Mutating a nanobody against a DUF3000 domain-containing protein from Actinomycetes

Target sequence: MPVDSEGDAFGRLILLHDPDGDDAWHGTLRLVAYIQADIDAALATDPLLPEVAWSWLVDALESRSEPFTALGGTVTSTSSVRYGDIAGPPRAHQLELRASWTAVTTDIRPHVEGFCEVLAYAAGLPPAGITQLEMRPGGSADKR

Starting nanobody, numbered sequentially along the chain: EVQLVESGGGLVQAGGSLRLSCVASGITVSKAALAWYRQPPGNERDWVATIIRDKIEYADSVKGRFTVSRDNAKNTLYLQMNSLEPEDTATYYCWDYAGNIWGQGTLVTVSS

Here is the predicted structure of the unmutated complex.
Amino acid sequence: MPVDSEGDAFGRLILLHDPDGDDAWHGTLRLVAYIQADIDAALATDPLLPEVAWSWLVDALESRSEPFTALGGTVTSTSSVRYGDIAGPPRAHQLELRASWTAVTTDIRPHVEGFCEVLAYAAGLPPAGITQLEMRPGGSADKR
Amino acid sequence: EVQLVESGGGLVQAGGSLRLSCVASGITVSKAALAWYRQPPGNERDWVATIIRDKIEYADSVKGRFTVSRDNAKNTLYLQMNSLEPEDTATYYCWDYAGNIWGQGTLVTVSS
């Protein structure tokens, strides 16, 4: 049974307003998103994970009726190795999504909702250092 | 409400073949990002393959031997495993990225 002890994720969404407009934005209201999630080693070897994460954002924004334009960004996968007397797993893996897009209208609520949906998916990714040998605990099977 | 059910595992000799099935409900297989993972006995989970839209990628250890496919009418993801090796022995899981939903797993044992 999955519990709320899954991995760490962090999200930030910033609204920028330039009332004169910006050529790169193609508009006056820009949303800037950052999502970071810890992931396990198995997931870090998946070369399509960045595309999956990007698809979450595209789908979350497109599934809402609020128009947007000029979407762009990156997904970065980072692997780190720990040396010496440092707490935590010997390897750490993180996924970062950085994106920005322009709101066509002033109603930003659907954009915020889309961002929160993507953050929720990222928070569900399996974190490093969690090992579960059995995915179906028989309710009371393992309390370690 | 999202559910994934794996089947098709069993005992097979090295060099043999098996096809695993993952029947999904609560999601649409053609639209979802889905993966196959496996957990060898006593070891951590390994990534096997991922499908998203028209893209499929495989772990180096299985590339050329394993094939992912979908049957959208049956809302089912498949893993065709050929030229099986003892190192492929594991419980195989179907996984939905967005919901973080795992199936119960199906055991594949490859004997020498």
């Amino acid at each position: 049974m999955p519990v709320d002890s899954e991995g760490d994720a962090f999200g930030r969404l910033i609204l920028l307003h330039d009332p004169d407009g910006d050529d790169a934005w193609h508009g006056t209201l820009r949303l800037v998103a950052y999502i970071q999630a810890d992931i396990d080693a198995a997931l870090a070897t998946d070369p399509l994970l960045p595309e999956v994460a990007w698809s979450w954002l595209v789908d979350a924004l497109e599934s809402r009726s609020e128009p947007f334009t000029a979407l762009g960004g990156t997904v970065t996968s980072t692997s780190s190795v720990r040396y010496g007397d440092i707490a935590g797993p010997p390897r750490a893996h993180q996924l970062e999504l950085r994106a920005s897009w322009t709101a066509v209208t002033t109603d930003i609520r659907p954009h915020v909702e889309g961002f929160c949906e993507v953050l929720a998916y990222a928070a569900g990714l399996p974190p490093a250092g969690i090992t579960q040998l059995e995915m179906r605990p028989g309710g009371s099977a393992d309390k370690r | 409400e999202v559910q994934l059910v794996e089947s098709g595992g069993g005992l097979v000799q090295a060099g043999g073949s098996l096809r695993l099935s993952c029947v999904a409900s609560g999601i649409t297989v053609s639209k979802a990002a889905l993966a196959w993972y496996r957990q060898p006995p006593g070891n951590e989970r390994d990534w096997v393959a991922t499908i998203i839209r028209d893209k499929i990628e495989y772990a180096d250890s299985v590339k050329g031997r394993f094939t992912v496919s979908r049957d959208n009418a049956k809302n089912t993801l498949y893993l065709q495993m050929n030229s099986l090796e003892p190192e492929d022995t594991a419980t195989y899981y179907c996984w939905d990225y967005a919901g973080n939903i795992w199936g119960q797993g199906t055991l594949v044992t490859v004997s020498s």

All structures and binding effects described here are computed predictions, and none has been measured.

1. The first variant makes A98Y in the binder's CDR3, where alanine rests against the target's W56 and Y121. Carrying A98Y, the binder is predicted to bind more strongly than the starting design. The tyrosine keeps both aromatic neighbors, reaches target D59, and hydrogen-bonds to that aspartate and to the backbone of target S55. It probably fills room that alanine leaves empty while bringing a hydroxyl to polar partners. This variant becomes the template.

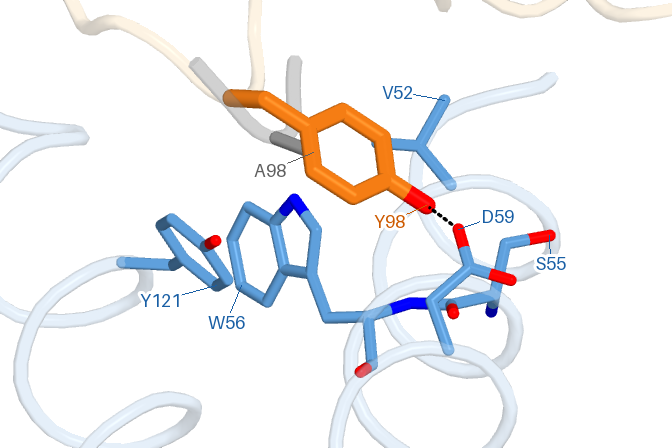
A98Y beside target S55, W56, D59 and Y121, with the old side chain in gray, the new one in orange and target residues in blue. Throughout, dashed lines are the polar contacts of just the one model drawn; the description keeps to bonds found in a majority of the models.

2. Y98I replaces that tyrosine, with its aromatic packing and hydrogen bonds, by a branched aliphatic residue. For predicted binding, Y98I is very harmful. Isoleucine still touches target W56 and Y121, but the bonds to S55 and D59 disappear and the binder shifts on the target. Hydrophobic contact alone seems insufficient here, and Y98 stays.

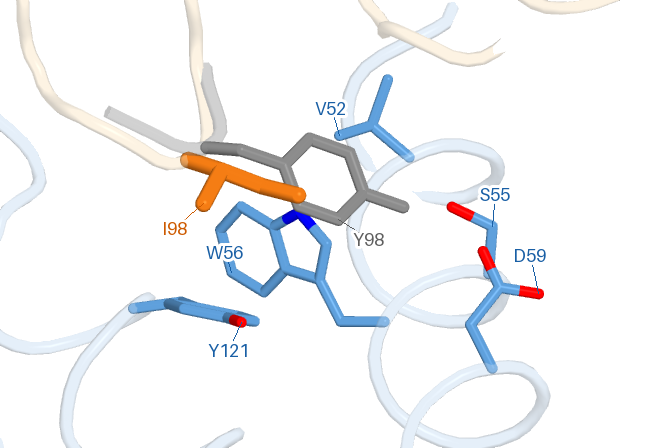
Y98I with target S55, W56, D59 and Y121.

3. This variant combines A33Y in CDR1, I56P in CDR2 and N100K in CDR3. In the template, A33 touches target V52, I56 grazes L48, and N100 lies against G124. The predicted effect is strongly unfavorable. Y33 adds target S55 and K100 adds Y121, but P56 has no stable contact, the binder moves, and its R45 loses a salt bridge to target D40. A bulky ring in alanine's place or a proline constraining the backbone could be responsible, though neither is tested alone. The template stands.

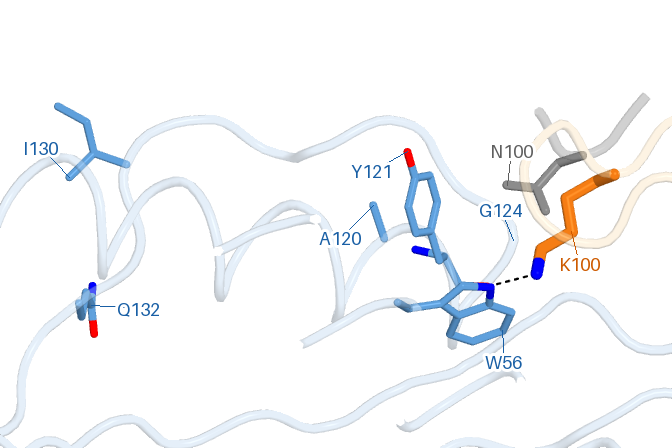
N100K with target W56, A120, Y121 and G124.

4. Next come K55L, Y97F and N100L. The binder's K55 in CDR2 lies across target L48 and forms a salt bridge with E51. Y97 in CDR3 sits among target L43, L49, V52 and L125, hydrogen-bonding to D46, and N100 touches G124. Together, the changes increase the binder's predicted affinity. L55 keeps both neighbors without the salt bridge, F97 gives up D46 and L49, and L100 extends to target Y121. Added nonpolar packing may outweigh the lost polar interactions, but no single mutation can take the credit. All three enter the template.

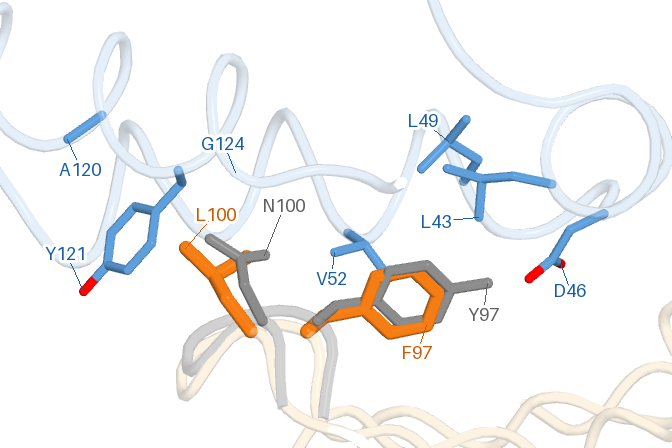
Y97F and N100L with target L43, D46, L49, V52, Y121 and G124.

5. T28I alters a CDR1 threonine that makes no persistent contact with the target. With it, the modelled interaction roughly matches the template's. The isoleucine is no more engaged than the threonine, which probably explains the indifference, and T28 is retained.

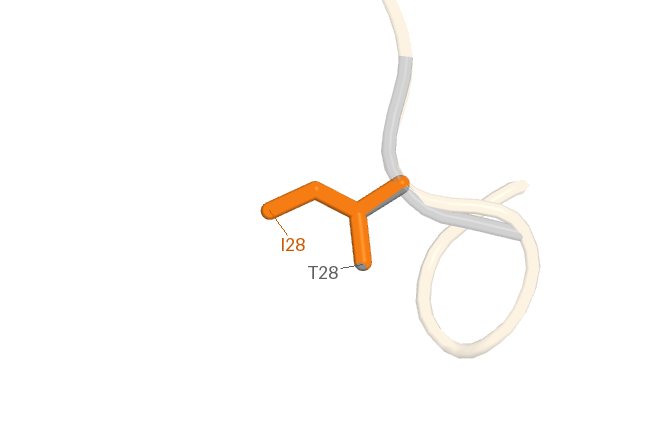
T28I, with no target residue near enough to draw.

6. Here I52V and Y98W accompany I101V. The binder's I52 in CDR2 contacts target E51 and V52, Y98 hydrogen-bonds to S55 and D59, and I101 in CDR3 only brushes G139 and S140. The set is predicted to harm binding badly. The valine at 52 keeps its neighbors and adds target L48, while V101 remains marginal. W98 covers target S55, W56, D59 and Y121 but makes neither of the tyrosine's hydrogen bonds, and binder R53 also loses its bond to S55. Given Y98I, the missing hydroxyl is the likeliest cause, although this variant does not isolate it. None is kept.

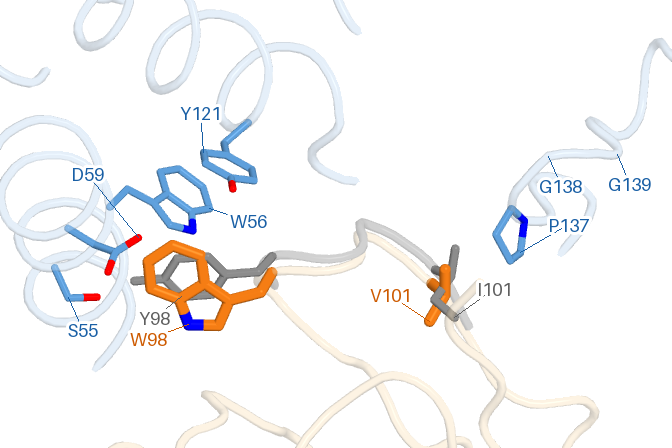
Y98W and I101V with target S55, W56, D59, Y121 and P137.

7. A32S, I52F and L100K change a CDR1 alanine with no lasting contact, the isoleucine against target E51 and V52, and the leucine on Y121 and G124. The computed effect on binding is unfavorable. S32 remains uninvolved, F52 reaches target S55, and K100 trades contact with G124 for a hydrogen bond to the backbone of A120. Meanwhile binder R53 loses its salt bridge to target E51, and Y98 its bond to S55. The larger ring may disturb these nearby polar interactions, or lysine may suit position 100 less well than leucine. The template is unchanged.

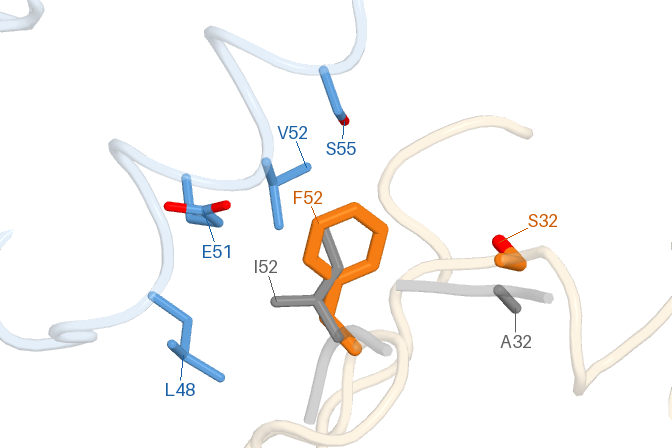
I52F and A32S with target L48, E51, V52 and S55.

8. This variant carries L55I, I56L, Y98E and I101L. Binder L55 rests on target L48 and E51, I56 and I101 make only glancing contacts, and Y98 bonds to S55 and D59. These changes sharply decrease predicted affinity. I55 and L56 keep the old contacts, and L101 has no consistent partner. E98 still meets target W56 and Y121, but it lacks the hydrogen bonds and puts a carboxylate close to D59. Charge repulsion plausibly compounds the loss of tyrosine, with the other mutations' shares unknown. The variant is dropped.

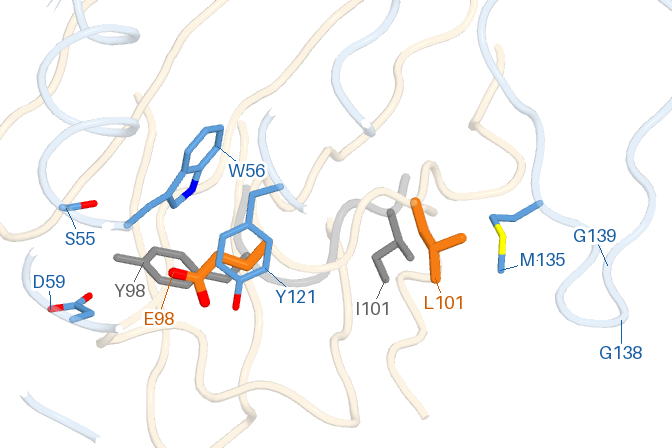
Y98E and I101L with target S55, W56, D59, Y121 and G139.

9. F97L, L100I and I101V all fall in CDR3. F97 spans target L43, V52 and L125, L100 covers Y121 and G124, and I101 is peripheral. The mutated binder is expected to bind more weakly than the template. L97 keeps only V52 of those three partners, although its backbone bonds to target W56. I100 loses Y121, and V101 touches G138. Reduced hydrophobic coverage at 97 and 100 is a reasonable explanation, and the template stays.

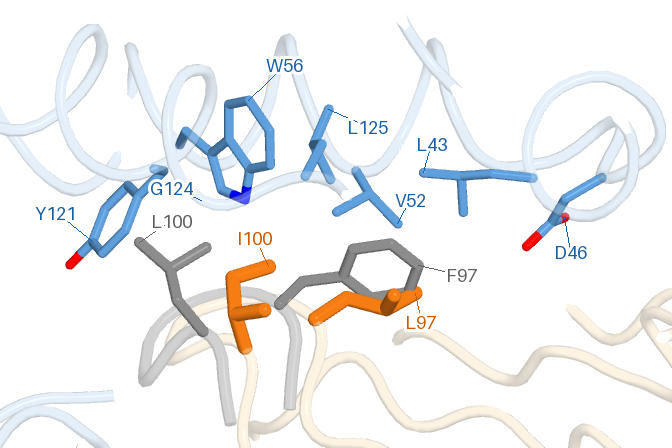
F97L and L100I with target L43, V52, W56, Y121, G124 and L125.

10. G99A adds a methyl group to a CDR3 glycine that has no regular contact with the target. For predicted binding, it is essentially inconsequential. A99 makes no stable contact either, though the backbone of binder F97 gains a hydrogen bond to target W56. The loop appears to tolerate alanine, but the template keeps glycine.

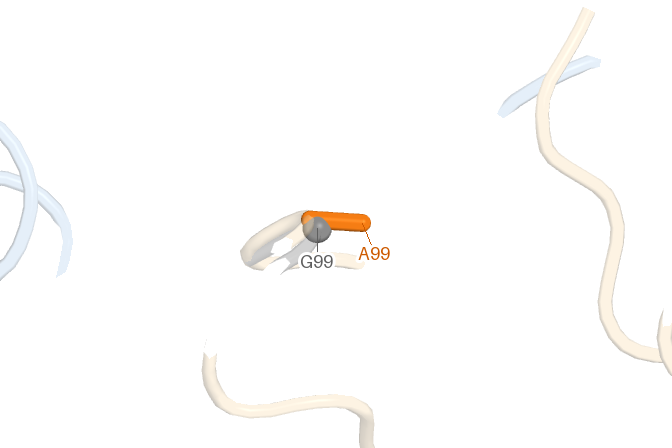
G99A, with no target residue within drawing distance.

11. L55I, G99L, L100V and I101V are tried together. The two binder leucines cover target L48 and E51, and Y121 and G124, respectively, while G99 and I101 contribute little or no contact. The predicted effect is unfavorable. I55 loses E51, V100 loses Y121, and positions 99 and 101 stay marginal. As with isoleucine, a beta-branched residue at 100 misses the target's tyrosine, which may account for part of the decline. Nothing is carried forward.

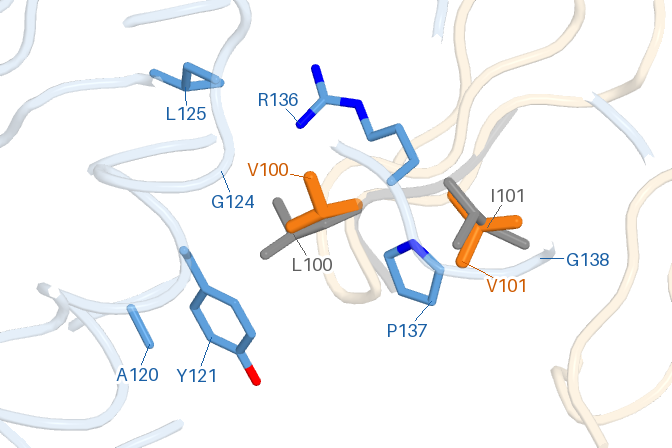
L100V and I101V with target Y121, G124, L125 and R136.

12. This variant brings together A32S, I52H, F97Y and G99A. Binder A32 and G99 have no steady partners, I52 touches target E51 and V52, and F97 lies against L43, V52 and L125. The combination increases predicted affinity. H52 preserves the packing and adds a hydrogen bond to target S55. The restored Y97 regains L49 and the D46 hydrogen bond, and its backbone bonds to W56. S32 and A99 remain out of contact. The binder also shifts, with R53 exchanging its salt bridge to target E51 for one to D59, W102 reaching L43, and R45 losing D40. Rings that both pack and hydrogen-bond probably suit this mixed surface, though their separate contributions are unresolved. All four mutations join the template.

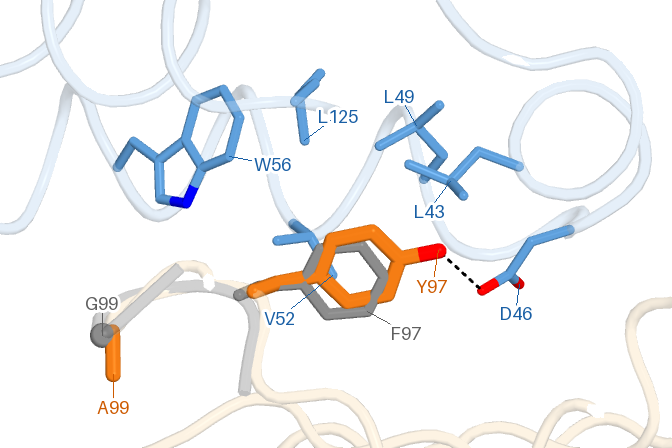
F97Y and G99A with target L43, D46, L49, V52, W56 and L125.

13. I56L, W95H and Y97H replace the isoleucine grazing target L48, the CDR3 tryptophan on P126, and the tyrosine that bonds to D46 amid L43, L49, V52 and L125. This binder's modelled interaction is weaker than the template's. L56 stays peripheral, and H95 touches L43 instead of P126. H97 keeps the hydrogen bonds and V52 but loses all three target leucines, suggesting that the bonds cannot substitute for a larger, more hydrophobic ring. Binder W47 also loses its bond to D46. The template is retained.

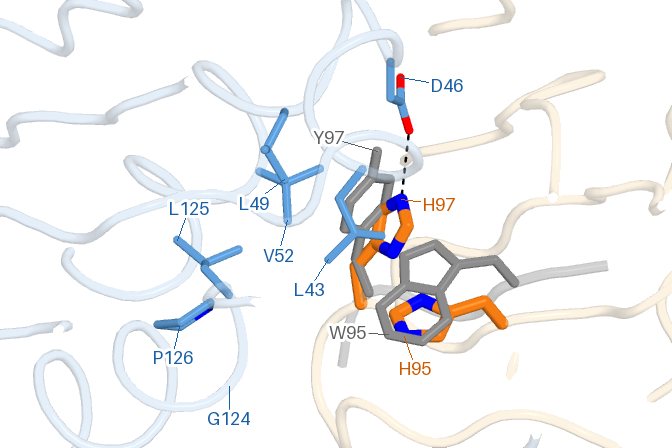
Y97H and W95H with target L43, D46, L49, V52, L125 and P126.

14. I56V shortens the CDR2 side chain that just brushes target L48. It makes no appreciable difference to predicted binding. Valine makes the same faint contact, so the missing carbon presumably does little work, and I56 stays.

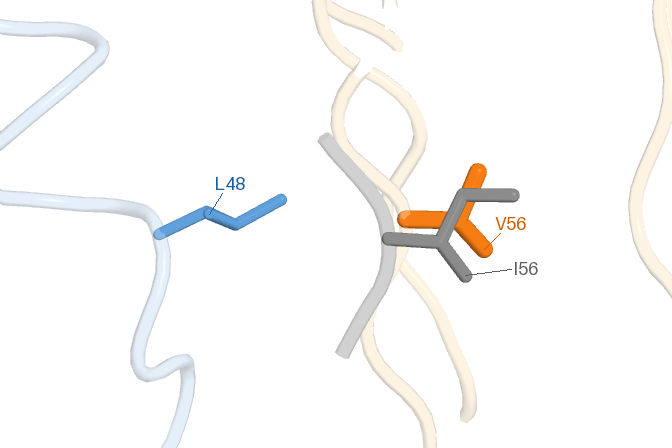
I56V beside target L48.

15. A33I, R53S and Y97A alter the alanine on target V52, the CDR2 arginine that bonds to S55 and pairs with D59, and the tyrosine between D46 and the hydrophobic cluster. The predicted effect is severely unfavorable. The complex cannot be modelled reliably, so there are no new contacts to interpret. Removing two well-connected side chains could explain this, as could crowding at 33. The template stands.

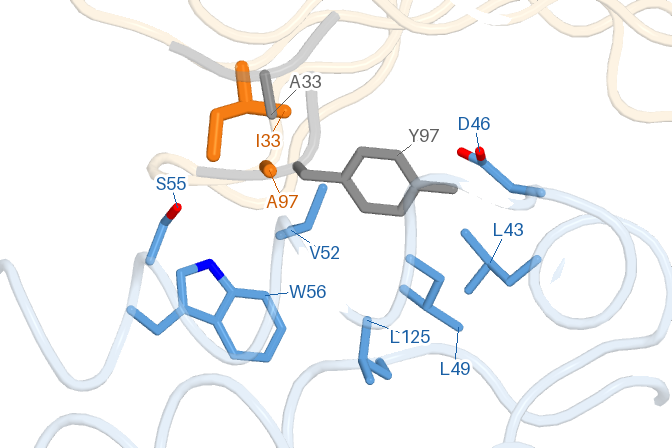
Y97A and A33I with target L43, D46, L49, V52, S55 and W56.

The best design is variant 12, which has a confidently modelled interface and is predicted to bind far better than the start. It carries A32S, I52H, K55L, A98Y, G99A and N100L, with the original tyrosine back at 97.

Final sequence: EVQLVESGGGLVQAGGSLRLSCVASGITVSKSALAWYRQPPGNERDWVATIHRDLIEYADSVKGRFTVSRDNAKNTLYLQMNSLEPEDTATYYCWDYYALIWGQGTLVTVSS

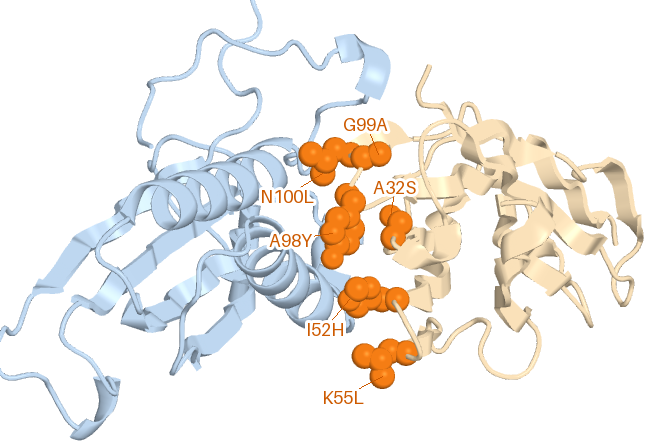
The final complex, with the target in pale blue, the binder in pale orange and side chains that differ from the start as orange spheres.

For this largely helical site, the predictions favor hydrophobic packing joined to well-placed hydrogen bonds. The clearest preference is tyrosine at binder position 98, against target W56 and Y121 and bonded to D59. Position 97 favors tyrosine or phenylalanine against target L43, V52 and L125, with tyrosine also bonding to D46. On the evidence of combined mutations, histidine suits binder position 52 beside target S55, leucine suits 55 over L48 and E51, and leucine suits 100 over Y121 and G124. Binder R53 supplies a positive charge for target D59, while the unmutated Y37, W47, T50 and E57 cover the stretch from A42 to L48, and W95 and W102 meet P126.

The predictions argue against losing the hydroxyl-bearing ring at 98, especially for an acid near target D59. More tentatively, they disfavor smaller residues at 97, lysine or beta-branched residues at 100, and bulk at 33. The single substitutions at 28, 56 and 99, where the binder scarcely meets the target, offer no predicted gain.